User: An arginine on a helix of the target, held between acidic side chains of an antibody Fv, marks this site. The target is pol4, a type-X family DNA polymerase from Schizosaccharomyces pombe.

Target: MKILASSTNYVLHNRLSNSQYEDARSKIVNFGGEFTNDAAKADYIFVNYSQINRVRRELRTIGTPLETCVSCKLIVKIDWLNEPKESLTPGNPYVIWH

Starting Fv: VH: QVQLQQWGAGLLKPSETLSLTCAVYGGSFSDYYWSWIRQPPGKGLEWIGEIDHSGNTNYNPSLKSRVTISVETSKNQFSLKLSSVTAADTAVYYCARLDYTWDYFDYWGRGTLVTVSS VL: DIEMTQSPDSLAVSLGERATINCRSSQSVLYSSDNKNYLAWYQQNPGQPPKLLIYWASTRESGVPDRFSGSGSGTDFTLTISSLQAEDVAVYYCQQYYSTPLTFGQGTKVEIK

A model of the two together, with the target as the first chain:
């Protein structure tokens, strides 16, 4: 069973180069996840931020405030995609919001 | 007490690249986000973008195609390059520190006037 | 983008009198999740860099005199200098930090009448 099986995933572009963004997208697919361009539809949102307040700022910027992302289960630091040893659960060290 | 010192060339010709550097003294470089902000003569302030100590950037979309902000963490320095300048890029350019948590600016450099000749 | 509009562009106030500066945002900067107004005020004295005065619309930065106060909510905000001093001659800017790009008002120049 792939570690992102049955998940819909969004990557916040902010603080990523185009190559970093595409690398993250490829890793999500390789791990069995579906990619979405609509944060409001995602189960997981991957971010290059350590602070939830700045993620909230950027979600407001793109018109999908966190409160409207009804499907979102976790906001996760993008570095998890480099070392996905543990399943994404609220207790995972890379999770900054659940 | 945190101090931001900035320098760079103040007179450019159209199509040249603006290049400014900001050095940070008296505080943690790695704990904060750093920004460039500009002010055309007699006009309001415009946020250009931000960078962290790892080199991760976030730019104002209006300038994104021409802006590069870089960091030299070992020197506690960050820099601005703005390519293909025109007279519209004439402004005082400031470096500034974002608050540890929120997106207002608690320390500013003195500013550098950059004039692009017509 | 959230546009920030200040009024007036300039004002002249006698020493010891009240100065009032208004700032309007094109969208609310009040975030319902934490009920805070994401608005700051800055002072820029002649020949000096800008200096943070107020954040969260009404919270005074450390070292800022009591004569500076901020008020308002949502889209309409006010900076008040209750008794203008000579050192208060400056341009004042509001700034929203609700969303990016971070945006500033065009500034209000305060002079002594």
């Amino acid at each position: 069973m792939k570690i992102l099986a049955s998940s819909t995933n969004y990557v916040l572009h902010n603080r990523l180069s185009n190559s970093q963004y595409e690398d993250a997208r490829s890793k999500i697919v390789n791990f069995g996840g579906e990619f979405t361009n609509d944060a409001a539809k995602a189960d997981y949102i991957f971010v290059n931020y350590s602070q939830i307040n700045r993620v909230r700022r950027e979600l407001r910027t793109i018109g999908t405030p966190l409160e409207t992302c009804v499907s979102c289960k976790l906001i996760v630091k993008i570095d998890w995609l480099n070392e996905p040893k543990e399943s994404l659960t609220p207790g995972n060290p890379y999770v900054i919001w659940h | 007490q945190v101090q931001l010192q900035q320098w760079g060339a103040g007179l450019l010709k159209p199509s040249e690249t603006l290049s400014l550097t900001c050095a940070v003294y008296g505080g943690s470089f790695s704990d904060y986000y750093w920004s460039w902000i500009r002010q055309p003569p007699g006009k309001g302030l415009e946020w250009i973008g931000e960078i962290d100590h790892s080199g991760n950037t976030n730019y104002n979309p209006s300038l994104k195609s021409r802006v590069t902000i870089s960091v030299e963490t070992s020197k506690n320095q960050f820099s601005l390059k703005l390519s293909s300048v025109t007279a519209a890029d004439t402004a005082v350019y400031y470096c500034a520190r974002l608050d540890y948590t929120w997106d207002y600016f608690d320390y500013w450099g003195r500013g550098t006037l950059v004039t692009v000749s017509s | 983008d959230i546009e920030m509009t200040q009024s007036p562009d300039s004002l002249a106030v006698s020493l010891g009198e009240r100065a009032t500066i208004n700032c309007r945002s094109s969208q609310s900067v009040l975030y319902s999740s934490d009920n805070k107004n994401y608005l700051a005020w800055y002072q820029q004295n002649p020949g000096q860099p800008p200096k943070l005065l107020i954040y969260w619309a009404s919270t005074r930065e450390s070292g800022v005199p009591d004569r500076f106060s901020g008020s308002g909510s949502g889209t309409d905000f006010t900076l008040t200098i209750s008794s203008l001093q000579a050192e208060d001659v400056a341009v004042y800017y509001c700034q929203q930090y609700y969303s990016t790009p971070l945006t500033f008002g065009q500034g209000t120049k305060v002079e002594i009448k």

How do they meet?

Expert: That arginine is Arg57, which forms salt bridges with H:Glu50 and H:Asp103. H: and L: mark the binder's heavy and light chains, target residues have no prefix, and numbering is sequential along each chain. The heavy chain also engages Arg15 and Arg54, while the light chain covers Arg60, Thr61 and Glu67. Every structure and outcome here is computed, with nothing measured.

User: The first step changes H:Asn56 to Gly and H:Leu98 to Met. The asparagine lies against Arg15 and hydrogen-bonds to Asn48; the leucine grazes Arg54. What happens?

Expert: Predicted binding is about the same, so the starting design stays. H:Gly56 makes a backbone hydrogen bond with Arg15, and H:Met98 grazes Arg54 and Arg57. The Asn48 bond and some packing around Arg15 disappear, so gains and losses may cancel.

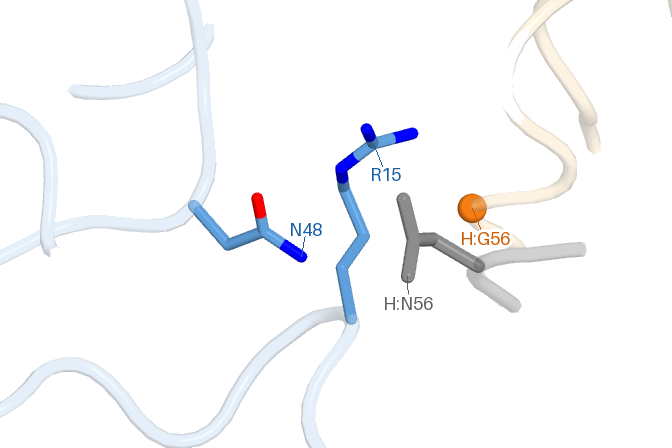
H:Asn56 to Gly near Arg15 and Asn48, with the old side chain gray, the new residue orange and target residues blue. Only one of the repeated predictions is pictured each time, with dashes for its possible hydrogen bonds; the text follows the consensus of the predictions, so the two can differ.

User: What about L:Ser99 to Thr, in CDR-L3? The serine rests against Thr61.

Expert: Predicted binding is stronger, making this the best design so far. L:Thr99 touches Arg60 as well as Thr61, so its extra methyl group probably improves the fit against the helix.

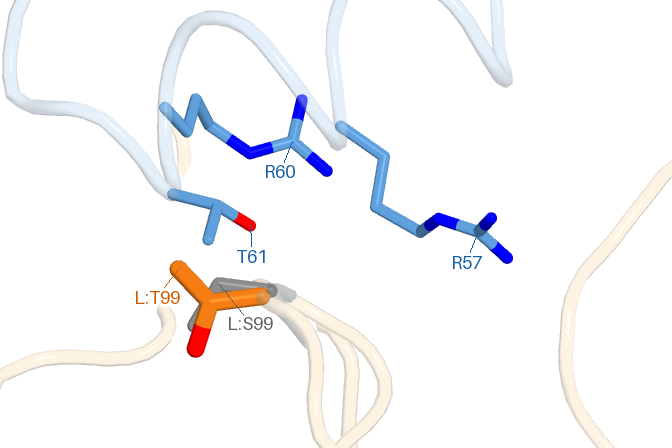
L:Ser99 to Thr, with Arg57, Arg60 and Thr61.

User: Next come H:Tyr100 to Phe and L:Thr100 to Arg. The tyrosine makes backbone hydrogen bonds with Gln51 and Arg54. The threonine sits against Arg57 and Glu58, hydrogen-bonding to Glu58 and Thr61.

Expert: Predicted binding is far weaker, and both edits are dropped. The complex cannot be modelled reliably, leaving no contacts to inspect. A long, positive side chain beside Arg57 could crowd and repel it, but this step does not separate the edits.

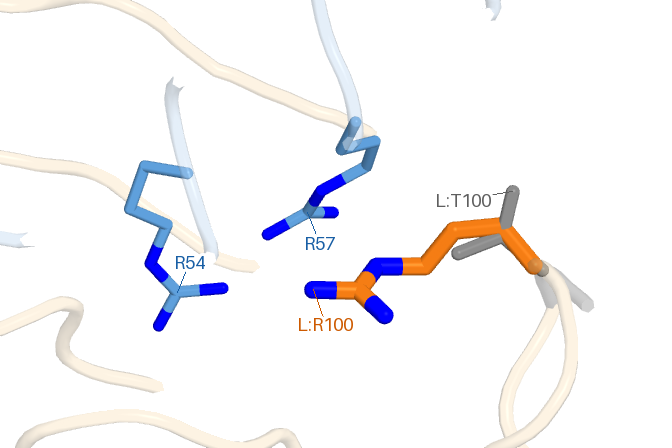
L:Thr100 to Arg near Arg54 and Arg57, with the old binder superimposed on the new pose.

User: Suppose H:Asn56 to Gly comes with H:Asp31 to Thr? The asparagine contacts Arg15 and Asn48; the aspartate, in CDR-H1, has no consistent partner.

Expert: Predicted binding is slightly stronger, and both edits carry forward. H:Gly56 only brushes Arg15, and H:Thr31 finds no steady partner, so the contacts do not explain the gain.

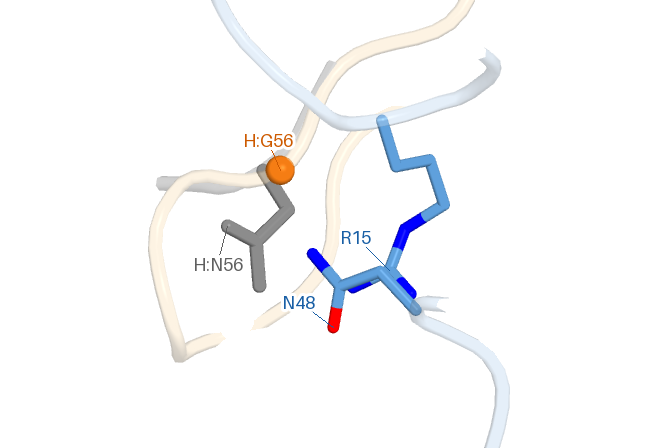
H:Asn56 to Gly, with Arg15 and Asn48.

User: Now H:Thr31 to Asn, H:Gly56 to Ala and L:Thr100 to Val. Of the old residues, only L:Thr100 makes substantial contact, with Arg57, Glu58 and Thr61.

Expert: Predicted binding hardly moves, and nothing is kept. H:Ala56 leans on Arg15, while H:Thr57 loses its backbone bond there. L:Val100 retains the Arg57 packing and the backbone bond with Thr61, but cannot make side-chain hydrogen bonds. Its threonine-like shape may suffice.

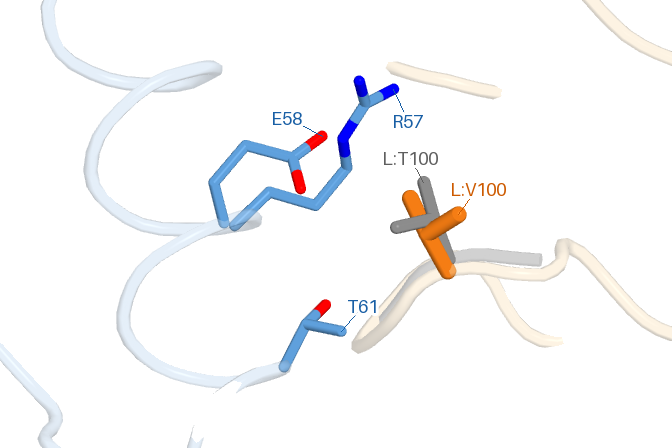
L:Thr100 to Val, with Arg57, Glu58 and Thr61.

User: And H:Thr31 to Asn, H:Ser54 to Ala and H:Gly56 to Ala? The serine and glycine, both in CDR-H2, just skim Arg15.

Expert: This ties with the best design so far in predicted binding and is set aside. H:Asn31 and H:Ala54 make no lasting contact. H:Ala56 gains packing and a backbone bond with Arg15 as H:Thr57 loses its bond, possibly an even trade.

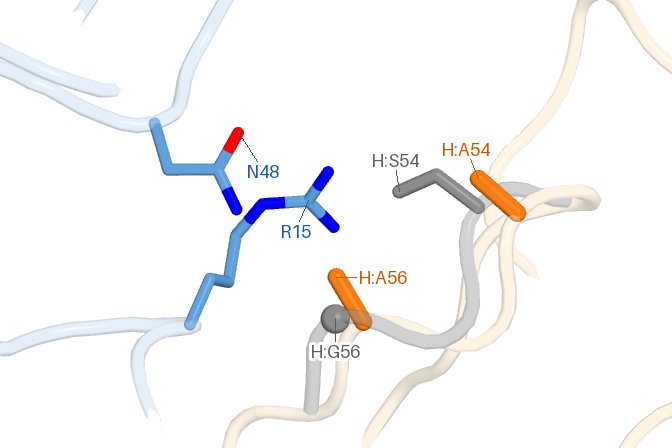
H:Gly56 to Ala and H:Ser54 to Ala, with Arg15 and Asn48.

User: What if H:Thr31 to Asn and H:Gly56 to Ala accompany H:Asp52 to Glu? The aspartate forms a salt bridge with Arg15.

Expert: Predicted binding is again similar, so none is adopted. H:Glu52 keeps the bridge and adds packing, suggesting that either acid can reach the flexible arginine. The backbone bond with Arg15 again shifts from H:Thr57 to H:Ala56.

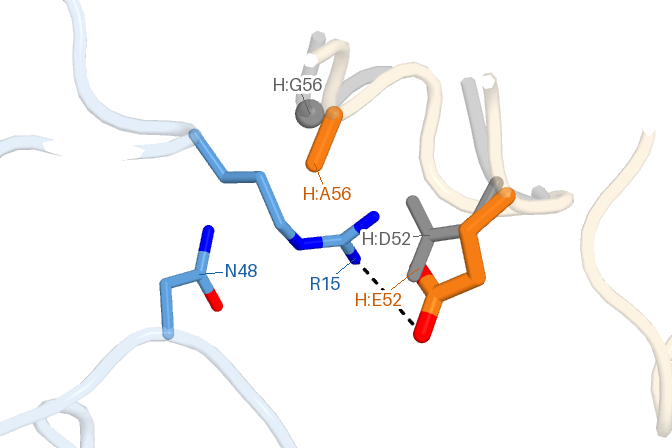
H:Gly56 to Ala and H:Asp52 to Glu, with Arg15 and Asn48.

User: How about H:Thr31 to Asn with L:Leu102 to Gln? Neither old residue steadily touches the target.

Expert: Little changes in predicted binding, and both are left behind. L:Gln102 just reaches Arg57. Nearby, L:Thr100 gains a hydrogen bond to Arg57 but loses its packing and its side-chain bond to Thr61, which may offset that gain.

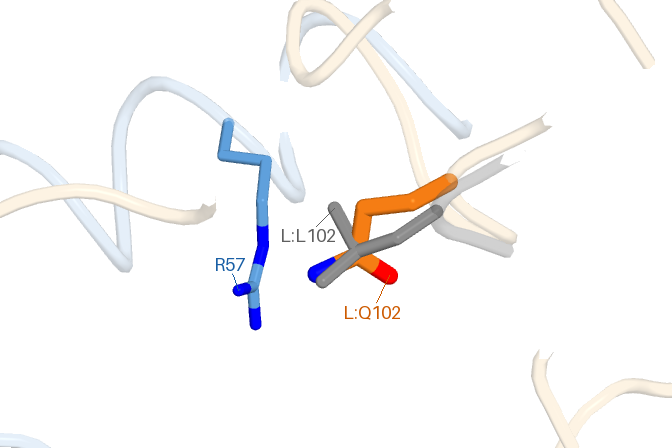
L:Leu102 to Gln, with Arg57.

User: The next step pairs H:Ser54 to Thr with H:Gly56 to Ala. Both old residues lightly touch Arg15.

Expert: Predicted binding is stronger, and this becomes the best design so far. H:Thr54 still only skims Arg15, while H:Ala56 settles against it. That packing may help, but the same alanine brings no gain in earlier combinations, so neither edit earns the credit alone.

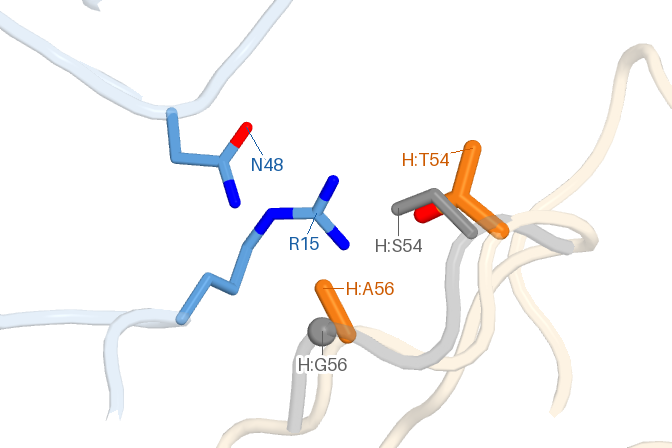
H:Gly56 to Ala and H:Ser54 to Thr, with Arg15 and Asn48.

User: Then H:Thr31 to Asn, H:Thr54 to Ser and H:Asn58 to Gln? H:Asn58 hydrogen-bonds to Asn14 and Glu58.

Expert: Predicted binding holds level, and the edits are not kept. H:Ser54 still skims Arg15. The longer H:Gln58 keeps Glu58 and exchanges Asn14 for Tyr49 and Arg57, apparently comparable partners.

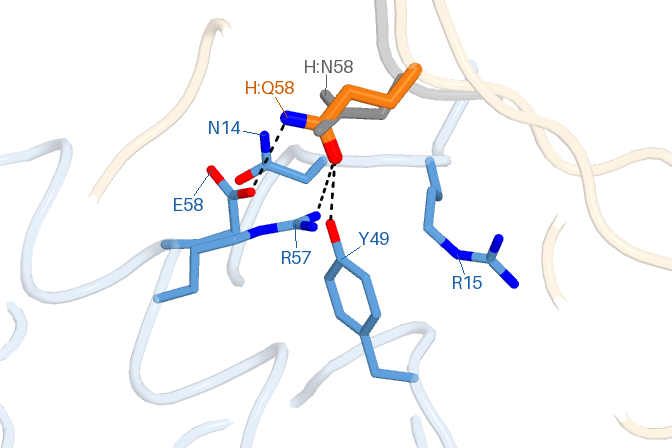
H:Asn58 to Gln, with Asn14, Arg15, Tyr49, Arg57 and Glu58.

User: Take H:Thr31 to Asn and H:Thr54 to Ser with H:Thr101 to Ala. That CDR-H3 threonine brushes Gln51, Asn53 and Arg54.

Expert: The result is slightly weaker predicted binding, so the set is dropped. H:Ala101 makes a backbone bond with Asn53. Losing the threonine's light contacts may cost something, though the accompanying edits could contribute.

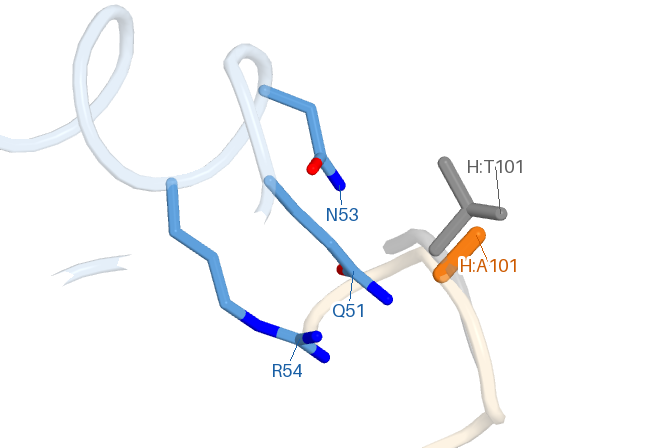
H:Thr101 to Ala, with Gln51, Asn53 and Arg54.

User: What do L:Ser33 to Gln and L:Thr99 to Gln do? The CDR-L1 serine touches and hydrogen-bonds to Glu67; the threonine lies against Arg60 and Thr61.

Expert: They leave predicted binding about the same and are not retained. L:Gln33 touches Glu67 without the bond, and L:Gln99 keeps only Thr61. New heavy-chain contacts with Arg15, Tyr49 and Asn53 may compensate.

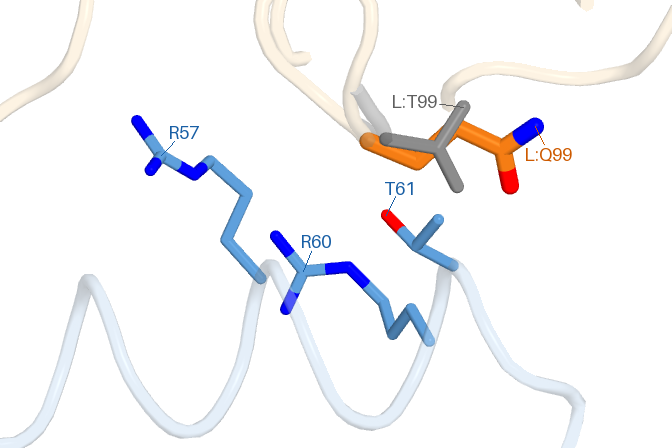
L:Thr99 to Gln, with Arg57, Arg60 and Thr61.

User: And H:Thr31 to Asn, H:Thr54 to Ser and L:Ser33 to Pro, replacing that same partner of Glu67?

Expert: Predicted binding is essentially unchanged, so the best design so far stands. L:Pro33 rests against Glu67 without a hydrogen bond. That bond may be dispensable, or offset by added contacts elsewhere with Arg15, Asn53 and Arg56.

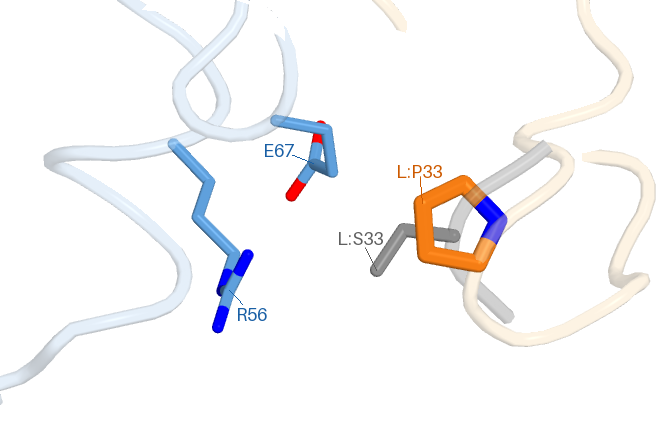
L:Ser33 to Pro, with Arg56 and Glu67.

User: What about H:Thr31 to Asn, H:Thr54 to Ser and H:Tyr100 to Phe? The tyrosine has its backbone bonds with Gln51 and Arg54.

Expert: Predicted binding is weaker, and the edits are discarded. H:Phe100 preserves those bonds, so the contacts leave the loss unexplained. The other two edits also appear in neutral steps, which casts suspicion on removing the tyrosine's hydroxyl.

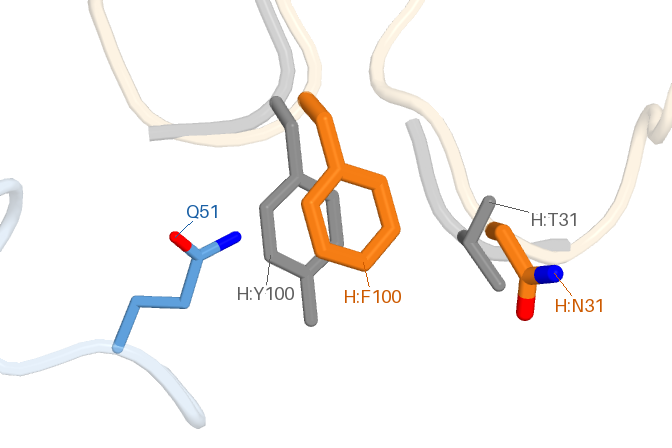
H:Tyr100 to Phe and H:Thr31 to Asn, with Gln51.

User: Where does that leave the design?

Expert: The overall best carries H:Asp31 to Thr, H:Ser54 to Thr, H:Asn56 to Ala and L:Ser99 to Thr. Its predicted binding is far stronger than the starting design's, and its interface is modelled with confidence.

Final Fv: VH: QVQLQQWGAGLLKPSETLSLTCAVYGGSFSTYYWSWIRQPPGKGLEWIGEIDHTGATNYNPSLKSRVTISVETSKNQFSLKLSSVTAADTAVYYCARLDYTWDYFDYWGRGTLVTVSS VL: DIEMTQSPDSLAVSLGERATINCRSSQSVLYSSDNKNYLAWYQQNPGQPPKLLIYWASTRESGVPDRFSGSGSGTDFTLTISSLQAEDVAVYYCQQYYTTPLTFGQGTKVEIK

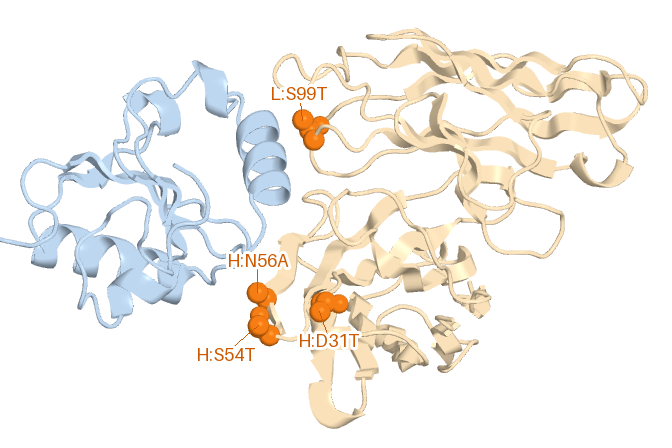
The whole final complex, with the target pale blue, the binder pale orange and side chains that differ from the start as orange spheres.

User: What does this target want from a binder?

Expert: The predictions favor acids facing its arginines: H:Glu50 and H:Asp103 at Arg57, H:Asp103 also at Arg54, and aspartate or glutamate at H:52 for Arg15. Aromatic packing comes from H:Tyr33, H:Trp102, L:Tyr31 and L:Tyr98, though no step varies them. Backbone bonds tie CDR-H3 to Arg54, and an amide at H:58 reaches Glu58.

Around that core, they favor compact side chains: threonine at L:99 against Arg60 and Thr61, H:Thr54 together with H:Ala56 beside Arg15, and threonine or perhaps valine at L:100. They argue against arginine at L:100 and phenylalanine in place of H:Tyr100, although both appear only alongside other edits.